# Mutating a nanobody against a Fis family regulator

The target is a Fis family transcriptional regulator from *Pseudoalteromonas*.

Target sequence: MRKTDKKKDNTLRKALTRFCNEHCEPLSGFEWLTHVIDWQRADNIKVIVVFTTDEQLRSFLGSQMRPQLEAQLMAVLKAEDLAMHNPKKQIVYDTEQQCKVGHNGNWARRLSHL

Starting nanobody, numbered sequentially along its chain: EVQLLESGGGEVQPGGSLRLSCAASGFTIRTSRMSWYRQAPGKQREWVSTIRKDGSTEYAESVKGRFTISRDNAKNTLYLQMSSLRAEDTAVYYCAKQPMYLEADNLDADSWGQGTLVTVKP

Structure prediction before any mutation:
């Protein structure tokens, strides 16, 4: 990662931290969020949104909160010059429950398959 | 500003009990993922227990059945009730707040208390 990419990534981290505090914290079952980006192909950014249980995630995905969260996330990314062209593939939802079952809770391993 | 203040540590005989407290300020404990960790002398810090935003709990195998994590949302305080204490439970115990944004390769807590010492006499 180049020095300028580290600077951009740090700015993006701060923006996503604020996004979590303002928009994700009120969501029932929301646990944490991260991003994966190749700064050589920044339009390939993925944002991984993690909930506690599959049931909580399913409830969110069927609610009006999903399009509202996704619109706000896309606005945050656009302000960072990261237009998200295919949110259906670039916003990835997951759960602690599935990570425990599939990877014994090891997120580093689970996230390496993105 | 996030602050975490542990208390309740001390000396105890094997088989004894202690309750650790962690007073939180600068955030609402009810909507946060909170954990206890411990670090024995000469060892790496290890995870002990987590309480999630929905109230579900998880424990390390070494403490399962003996320790109970809980919270009092009115007092904004996290607890760890320790029972059937053993010499190997001797450690500094830390309260930790898990962040809502995590780096994919660094999933550690971002806010820690000062720690409280638990000593189980052999």
């Amino acid at each position: 990662m180049r020095k300028t990419d580290k600077k951009k990534d740090n700015t993006l981290r701060k923006a996503l931290t604020r996004f979590c505090n303002e928009h994700c914290e009120p969501l029932s079952g929301f646990e944490w969020l991260t991003h994966v980006i190749d700064w050589q192909r920044a339009d390939n950014i993925k944002v991984i949104v993690v909930f506690t249980t599959d049931e909580q995630l399913r409830s969110f995905l069927g609610s009006q909160m999903r399009p509202q969260l996704e619109a706000q996330l896309m606005a945050v990314l656009k302000a960072e010059d990261l237009a998200m062209h295919n949110p259906k593939k670039q916003i990835v939802y997951d759960t602690e429950q599935q990570c425990k079952v599939g990877h014994n809770g090891n997120w580093a391993r689970r996230l390496s398959h993105l | 500003e996030v602050q975490l203040l542990e208390s309740g540590g001390g000396e105890v005989q094997p088989g004894g009990s202690l309750r650790l407290s962690c007073a939180a300020s600068g955030f609402t404990i009810r909507t946060s993922r909170m954990s206890w960790y411990r670090q024995a002398p000469g060892k790496q810090r290890e995870w002990v227990s987590t309480i999630r935003k929905d109230g579900s709990t998880e424990y390390a195998e070494s403490v399962k059945g003996r320790f109970t994590i809980s919270r009092d949302n009115a007092k904004n305080t996290l607890y760890l009730q320790m029972s059937s204490l053993r010499a190997e439970d001797t450690a500094v115990y830390y309260c930790a707040k898990q962040p809502m944004y995590l780096e994919a390769d660094n999933l550690d807590a971002d806010s820690w208390g000062q720690g409280t010492l638990v000593t189980v006499k052999p």

All structures and binding outcomes here come from computation, and none has been measured.

## The CDR loops and their target partners

Q: What happens with isoleucine in place of the binder's Arg52 and serine in place of its Ala104?

A: Predicted binding is reduced, so the starting design remains the parent. Arg52 lies against target Glu31 and Thr52, whereas isoleucine touches Glu96 instead. Ser104 keeps the backbone hydrogen bond to target Thr34 and also bonds to the His35 backbone. Losing a positive charge beside acidic residues may outweigh that gain.

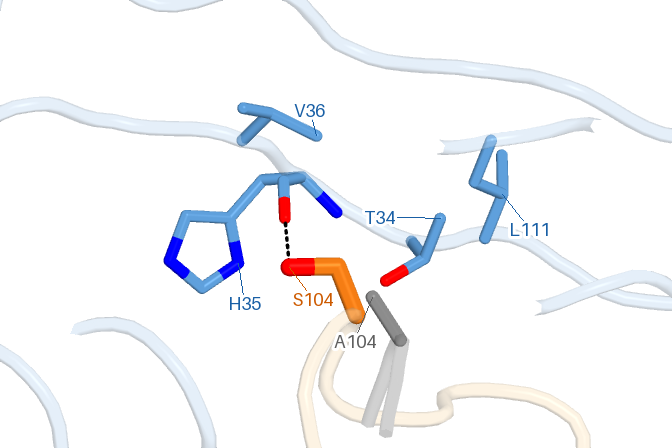
Serine (new, orange) in place of Ala104 (old, gray), with target Thr34, His35, Val36 and Leu111 (blue). The close-ups each come from a single predicted structure, whose polar contacts are dashed; the description keeps to bonds found in a majority of the models.

Q: What about glycine in place of Arg33 and isoleucine in place of Tyr101?

A: This variant underperforms badly in silico. In the parent, Arg33 forms salt bridges with target Glu31 and Glu96, while Tyr101 rests on target Arg13, Leu16, Thr17, Leu33 and Thr34 and hydrogen-bonds to His35. The variant has no reliable modelled pose, and either mutation could be responsible.

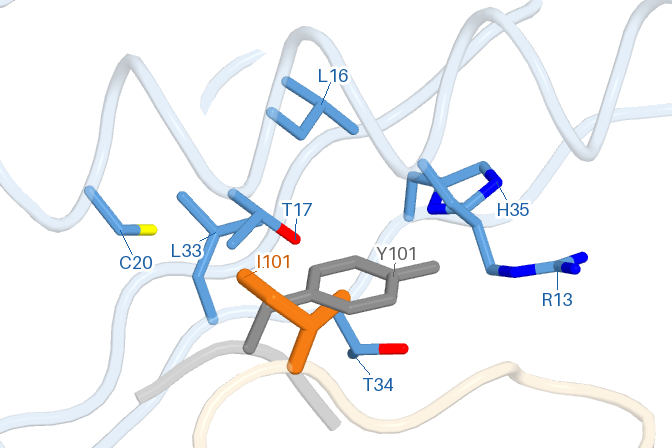
Isoleucine in place of Tyr101, near target Arg13, Leu16, Thr17 and His35.

Q: How do lysine in place of Ser56 and aspartate in place of Glu103 fare?

A: They are predicted to diminish binding. Ser56 only grazes target Thr52, while Glu103 forms a salt bridge with target Arg13. The variant cannot be placed with confidence, so its contacts offer no explanation.

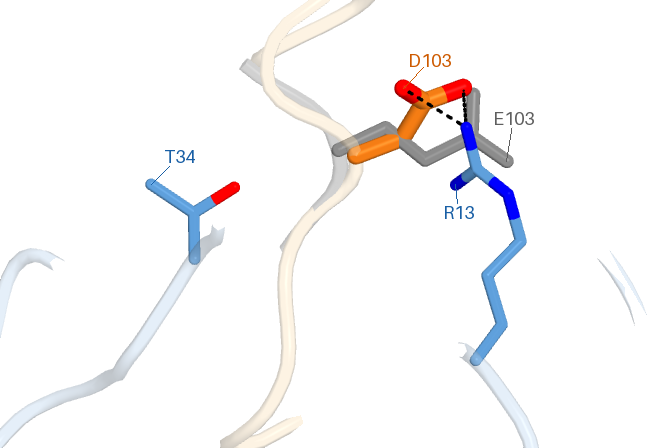
Aspartate in place of Glu103, with target Arg13 and Thr34.

Q: And glutamine in place of Asp54, with tyrosine in place of Glu58?

A: Predicted binding is reduced. Asp54 merely brushes target Thr52, Thr53 and Gln56, but Glu58 pairs with target Lys100. Tyrosine cannot supply that salt bridge, a plausible cost, though the variant's pose is uncertain.

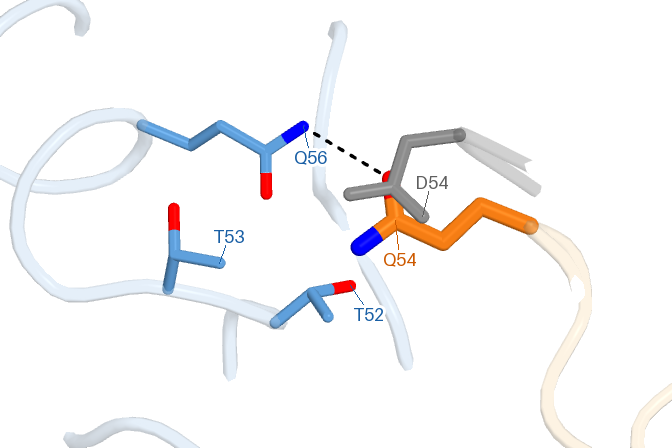
Glutamine in place of Asp54, with target Thr52, Thr53 and Gln56.

## Around target Glu25 and the neighbouring strand

Q: What comes of arginine in place of Lys53 and leucine in place of Met100?

A: Predicted binding is greatly improved, and this variant becomes the parent. Lys53 hydrogen-bonds to the backbone of target Phe30. Arginine keeps that bond, engages both the charge and backbone of target Glu25, and adds packing and a backbone hydrogen bond with Glu31. Leu100 loses target Asn21 but retains methionine's contacts with Cys20, Glu25 and Phe30 and its backbone pairing with Leu33. Arginine's richer network may explain the gain, although neither mutation is tested alone.

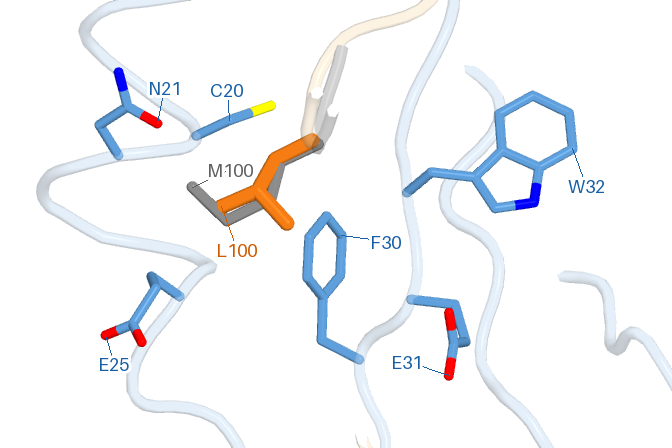
Leucine in place of Met100, near target Cys20, Asn21, Glu25 and Phe30.

Q: What does phenylalanine do in place of both Leu100 and Tyr101?

A: The variant underperforms the parent in silico. Phe100 preserves the backbone pairing but loses target Cys20. Phe101, lacking a hydroxyl, touches target His35 without hydrogen-bonding and loses Thr17. Either loss could contribute.

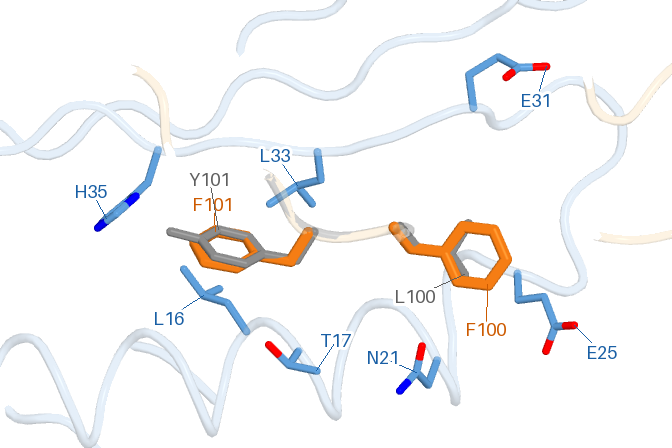
Phenylalanine in place of Leu100 and Tyr101, near target Thr17, Glu25, Leu33 and His35.

Q: What about phenylalanine in place of Leu102 and proline in place of Leu107?

A: Predicted binding is reduced. Phe102 reproduces leucine's contacts with target Trp32, Leu33 and Thr34. Pro107 gives up the hydrophobic patch of target Trp32, Trp107 and Leu111, and binder Ala104 loses its bond to target Thr34 while gaining contact with Trp107. Proline therefore seems the likelier cause.

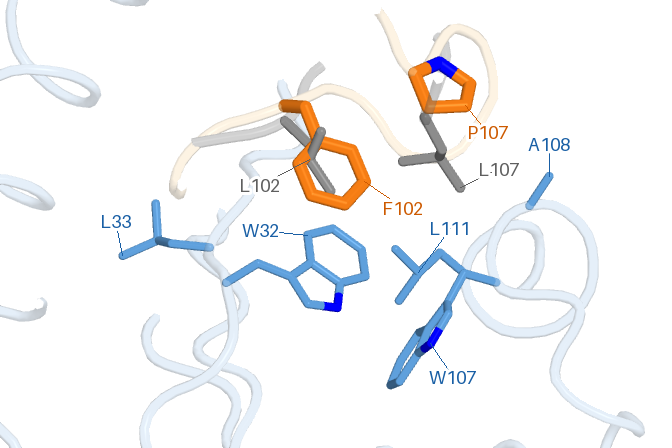
Phenylalanine in place of Leu102 and proline in place of Leu107, near target Trp32, Trp107 and Leu111.

Q: How do lysine in place of Arg53 and serine in place of Asp54 compare with the parent?

A: They are predicted to diminish binding sharply. Lysine still hydrogen-bonds to the target backbone but loses the Glu25 salt bridge and Glu31 packing. Ser54 exchanges a repulsion with target Glu31 for a backbone hydrogen bond, which looks helpful, so suspicion falls on the missing arginine.

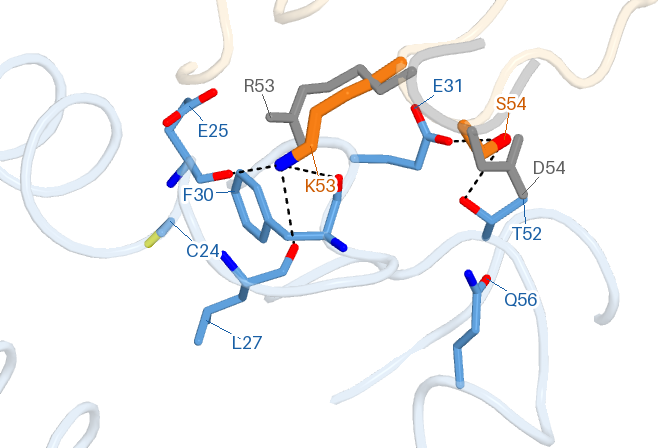
Lysine in place of Arg53 and serine in place of Asp54, near target Glu25, Phe30 and Glu31.

## The target's acidic surface and adjoining helix

Q: What follows from arginine in place of Thr31 and tyrosine in place of Arg52?

A: Predicted binding is improved, and both mutations carry forward. Thr31 hardly reaches target Glu25, whereas the longer arginine forms a salt bridge with it and bonds to its backbone. Tyr52 keeps arginine's packing against target Glu31 and Glu96 and adds Thr52. Both may help.

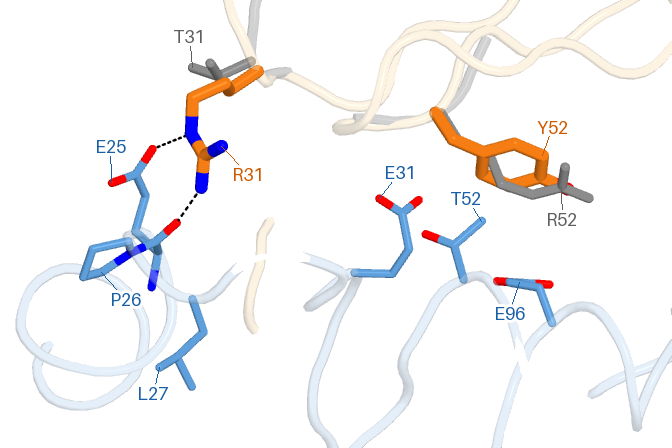
Arginine in place of Thr31 and tyrosine in place of Arg52, near target Glu25, Glu31, Thr52 and Glu96.

Q: What if tyrosine stands in place of both Arg31 and Arg53?

A: The variant underperforms severely in silico, with no dependable pose. Both arginines form salt bridges with target Glu25 in the parent, so neutral rings probably leave that charge without a partner.

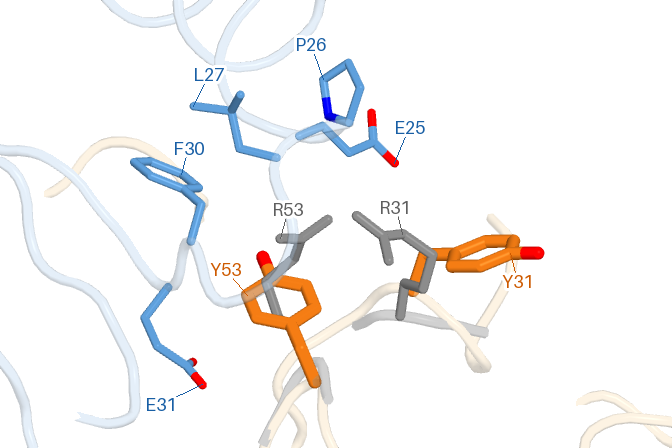
Tyrosine in place of Arg31 and Arg53, near target Glu25, Phe30 and Glu31.

Q: And histidine in place of Tyr52, with serine in place of Leu100?

A: Predicted binding is greatly reduced. His52 hydrogen-bonds to target Glu31 but loses Thr52 and Glu96. Ser100 trades packing on target Cys20 for hydrogen bonds to Asn21 and Glu25, while binder Arg31 loses its hold on Glu25. The new polar contacts apparently cannot make up the losses.

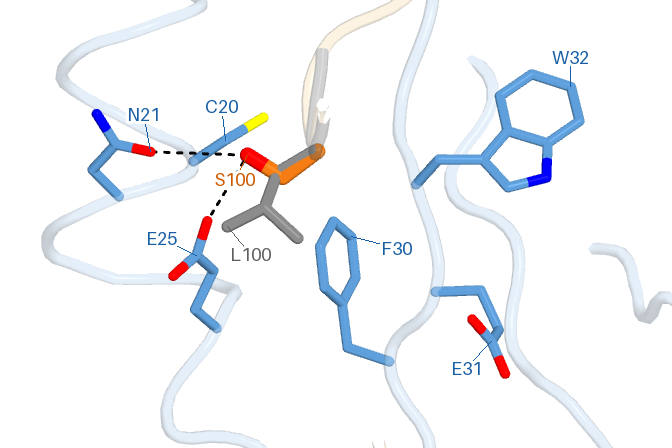
Serine in place of Leu100, near target Cys20, Asn21, Glu25 and Phe30.

Q: What does arginine do in place of both Tyr52 and Tyr101?

A: Predicted binding is essentially unchanged, and the parent stays. Arg52 still lies against target Glu31 and Thr52. Arg101 loses target Leu33, Thr34 and His35 but keeps packing along the helix, where it hydrogen-bonds to Thr17 and the Arg13 backbone. These bonds may offset both the lost contacts and the nearby positive charge of Arg13.

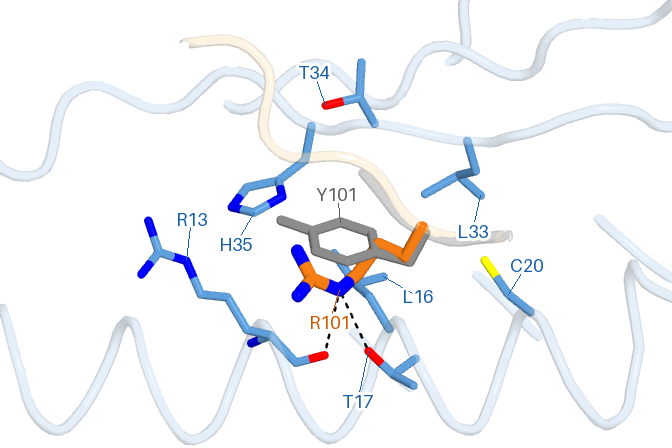
Arginine in place of Tyr101, near target Arg13, Leu16, Thr17 and His35.

Q: How do aspartate in place of Tyr52 and phenylalanine in place of Leu100 fare?

A: They are predicted to diminish binding steeply. Asp52 puts a negative charge beside target Glu31 and Glu96, where tyrosine is neutral, and binder Arg33 loses its salt bridge to Glu31. Phe100 again misses target Cys20. Repulsion probably compounds poorer packing.

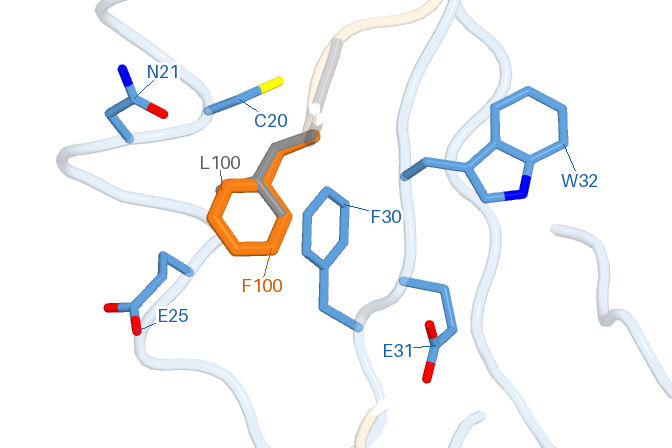
Phenylalanine in place of Leu100, near target Cys20, Glu25 and Phe30.

Q: What about asparagine in place of Arg53 and glycine in place of Tyr101?

A: Predicted binding is much reduced, and no trustworthy pose emerges. Asparagine lacks the charge and reach that arginine brings to target Glu25, and glycine has no side chain to lay against the target helix. Either could explain the drop.

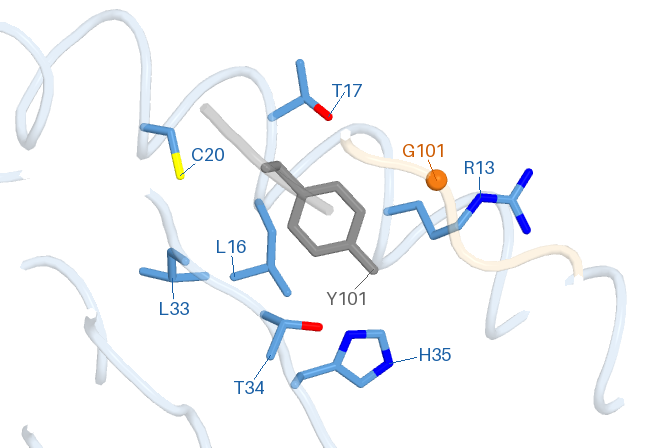
Glycine in place of Tyr101, overlaid on the parent's pose, near target Arg13, Leu16 and His35.

## CDR2 near target Thr52, and CDR3

Q: What comes of phenylalanine in place of Tyr52 and aspartate in place of Glu103?

A: Predicted binding is about the same, so neither is kept. Phe52 covers target Glu31, Thr52 and Glu96 as tyrosine does, suggesting the hydroxyl is dispensable. Asp103 loses packing on target Arg13 but keeps the salt bridge. This hints that lysine at binder position 56 explains the earlier Asp103 variant's decline, although the parents differ.

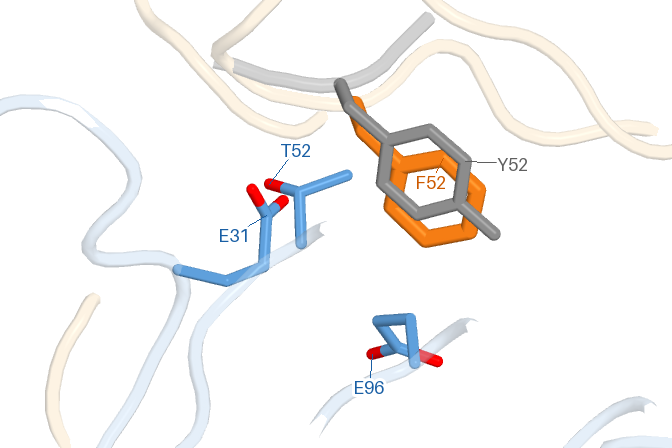
Phenylalanine in place of Tyr52, with target Glu31, Thr52 and Glu96.

Q: What happens with glycine in place of Ser56 and phenylalanine in place of Gln98?

A: The variant outperforms the parent in silico and replaces it. Ser56 only skims target Thr52, and neither Gln98 nor the new residues touch the target consistently. Nearby, binder Asp54 leaves target Thr52 and bonds to the Gly29 backbone. Loop shape may be involved, but the contacts do not clearly explain the gain.

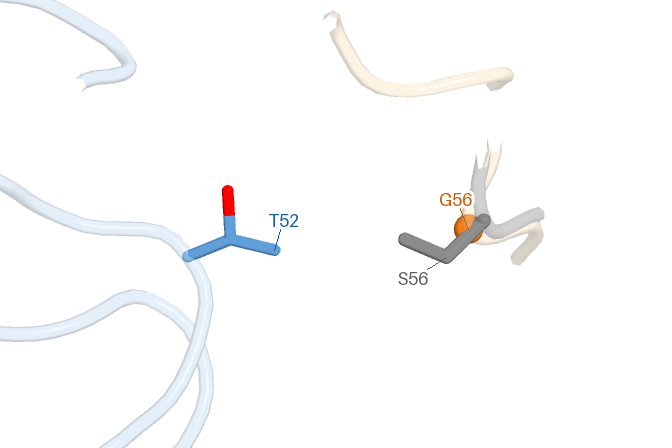
Glycine in place of Ser56, with target Thr52.

## The whole interface

The best design carries Arg31, Tyr52, Arg53, Gly56, Phe98 and Leu100, and its predicted binding is greatly improved over the start.

Final sequence: EVQLLESGGGEVQPGGSLRLSCAASGFTIRRSRMSWYRQAPGKQREWVSTIYRDGGTEYAESVKGRFTISRDNAKNTLYLQMSSLRAEDTAVYYCAKFPLYLEADNLDADSWGQGTLVTVKP

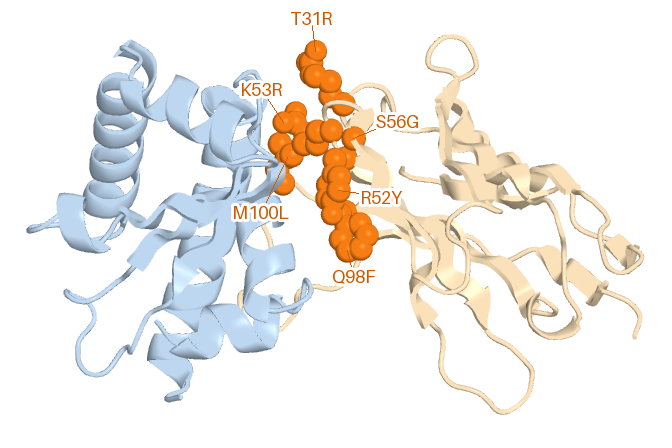
The final complex, with the target pale blue, the binder pale orange and the mutated side chains as orange spheres.

The predictions favor a binder that meets the target's acidic surface with arginines: at positions 31 and 53 for target Glu25, and at 33 for Glu31 and Glu96. Binder position 52 suits a large side chain such as tyrosine, phenylalanine or arginine. Acidic residues at binder positions 58 and 103 complement target Lys100 and Arg13.

In CDR3, the favored designs pair the backbones of Leu100 and Leu102 with target Leu33 and lay Leu107 on the tryptophan patch. Binder position 101 appears to need a large side chain that both packs and hydrogen-bonds, such as tyrosine or arginine. Gly56 and Phe98 are favored together, for unclear reasons.

Because the mutations come in pairs, individual preferences remain inferences. The predictions argue against removing the binder's arginines at 31, 33 and 53, and against negative charge at 52, serine or phenylalanine at 100, glycine or isoleucine at 101, and proline at 107.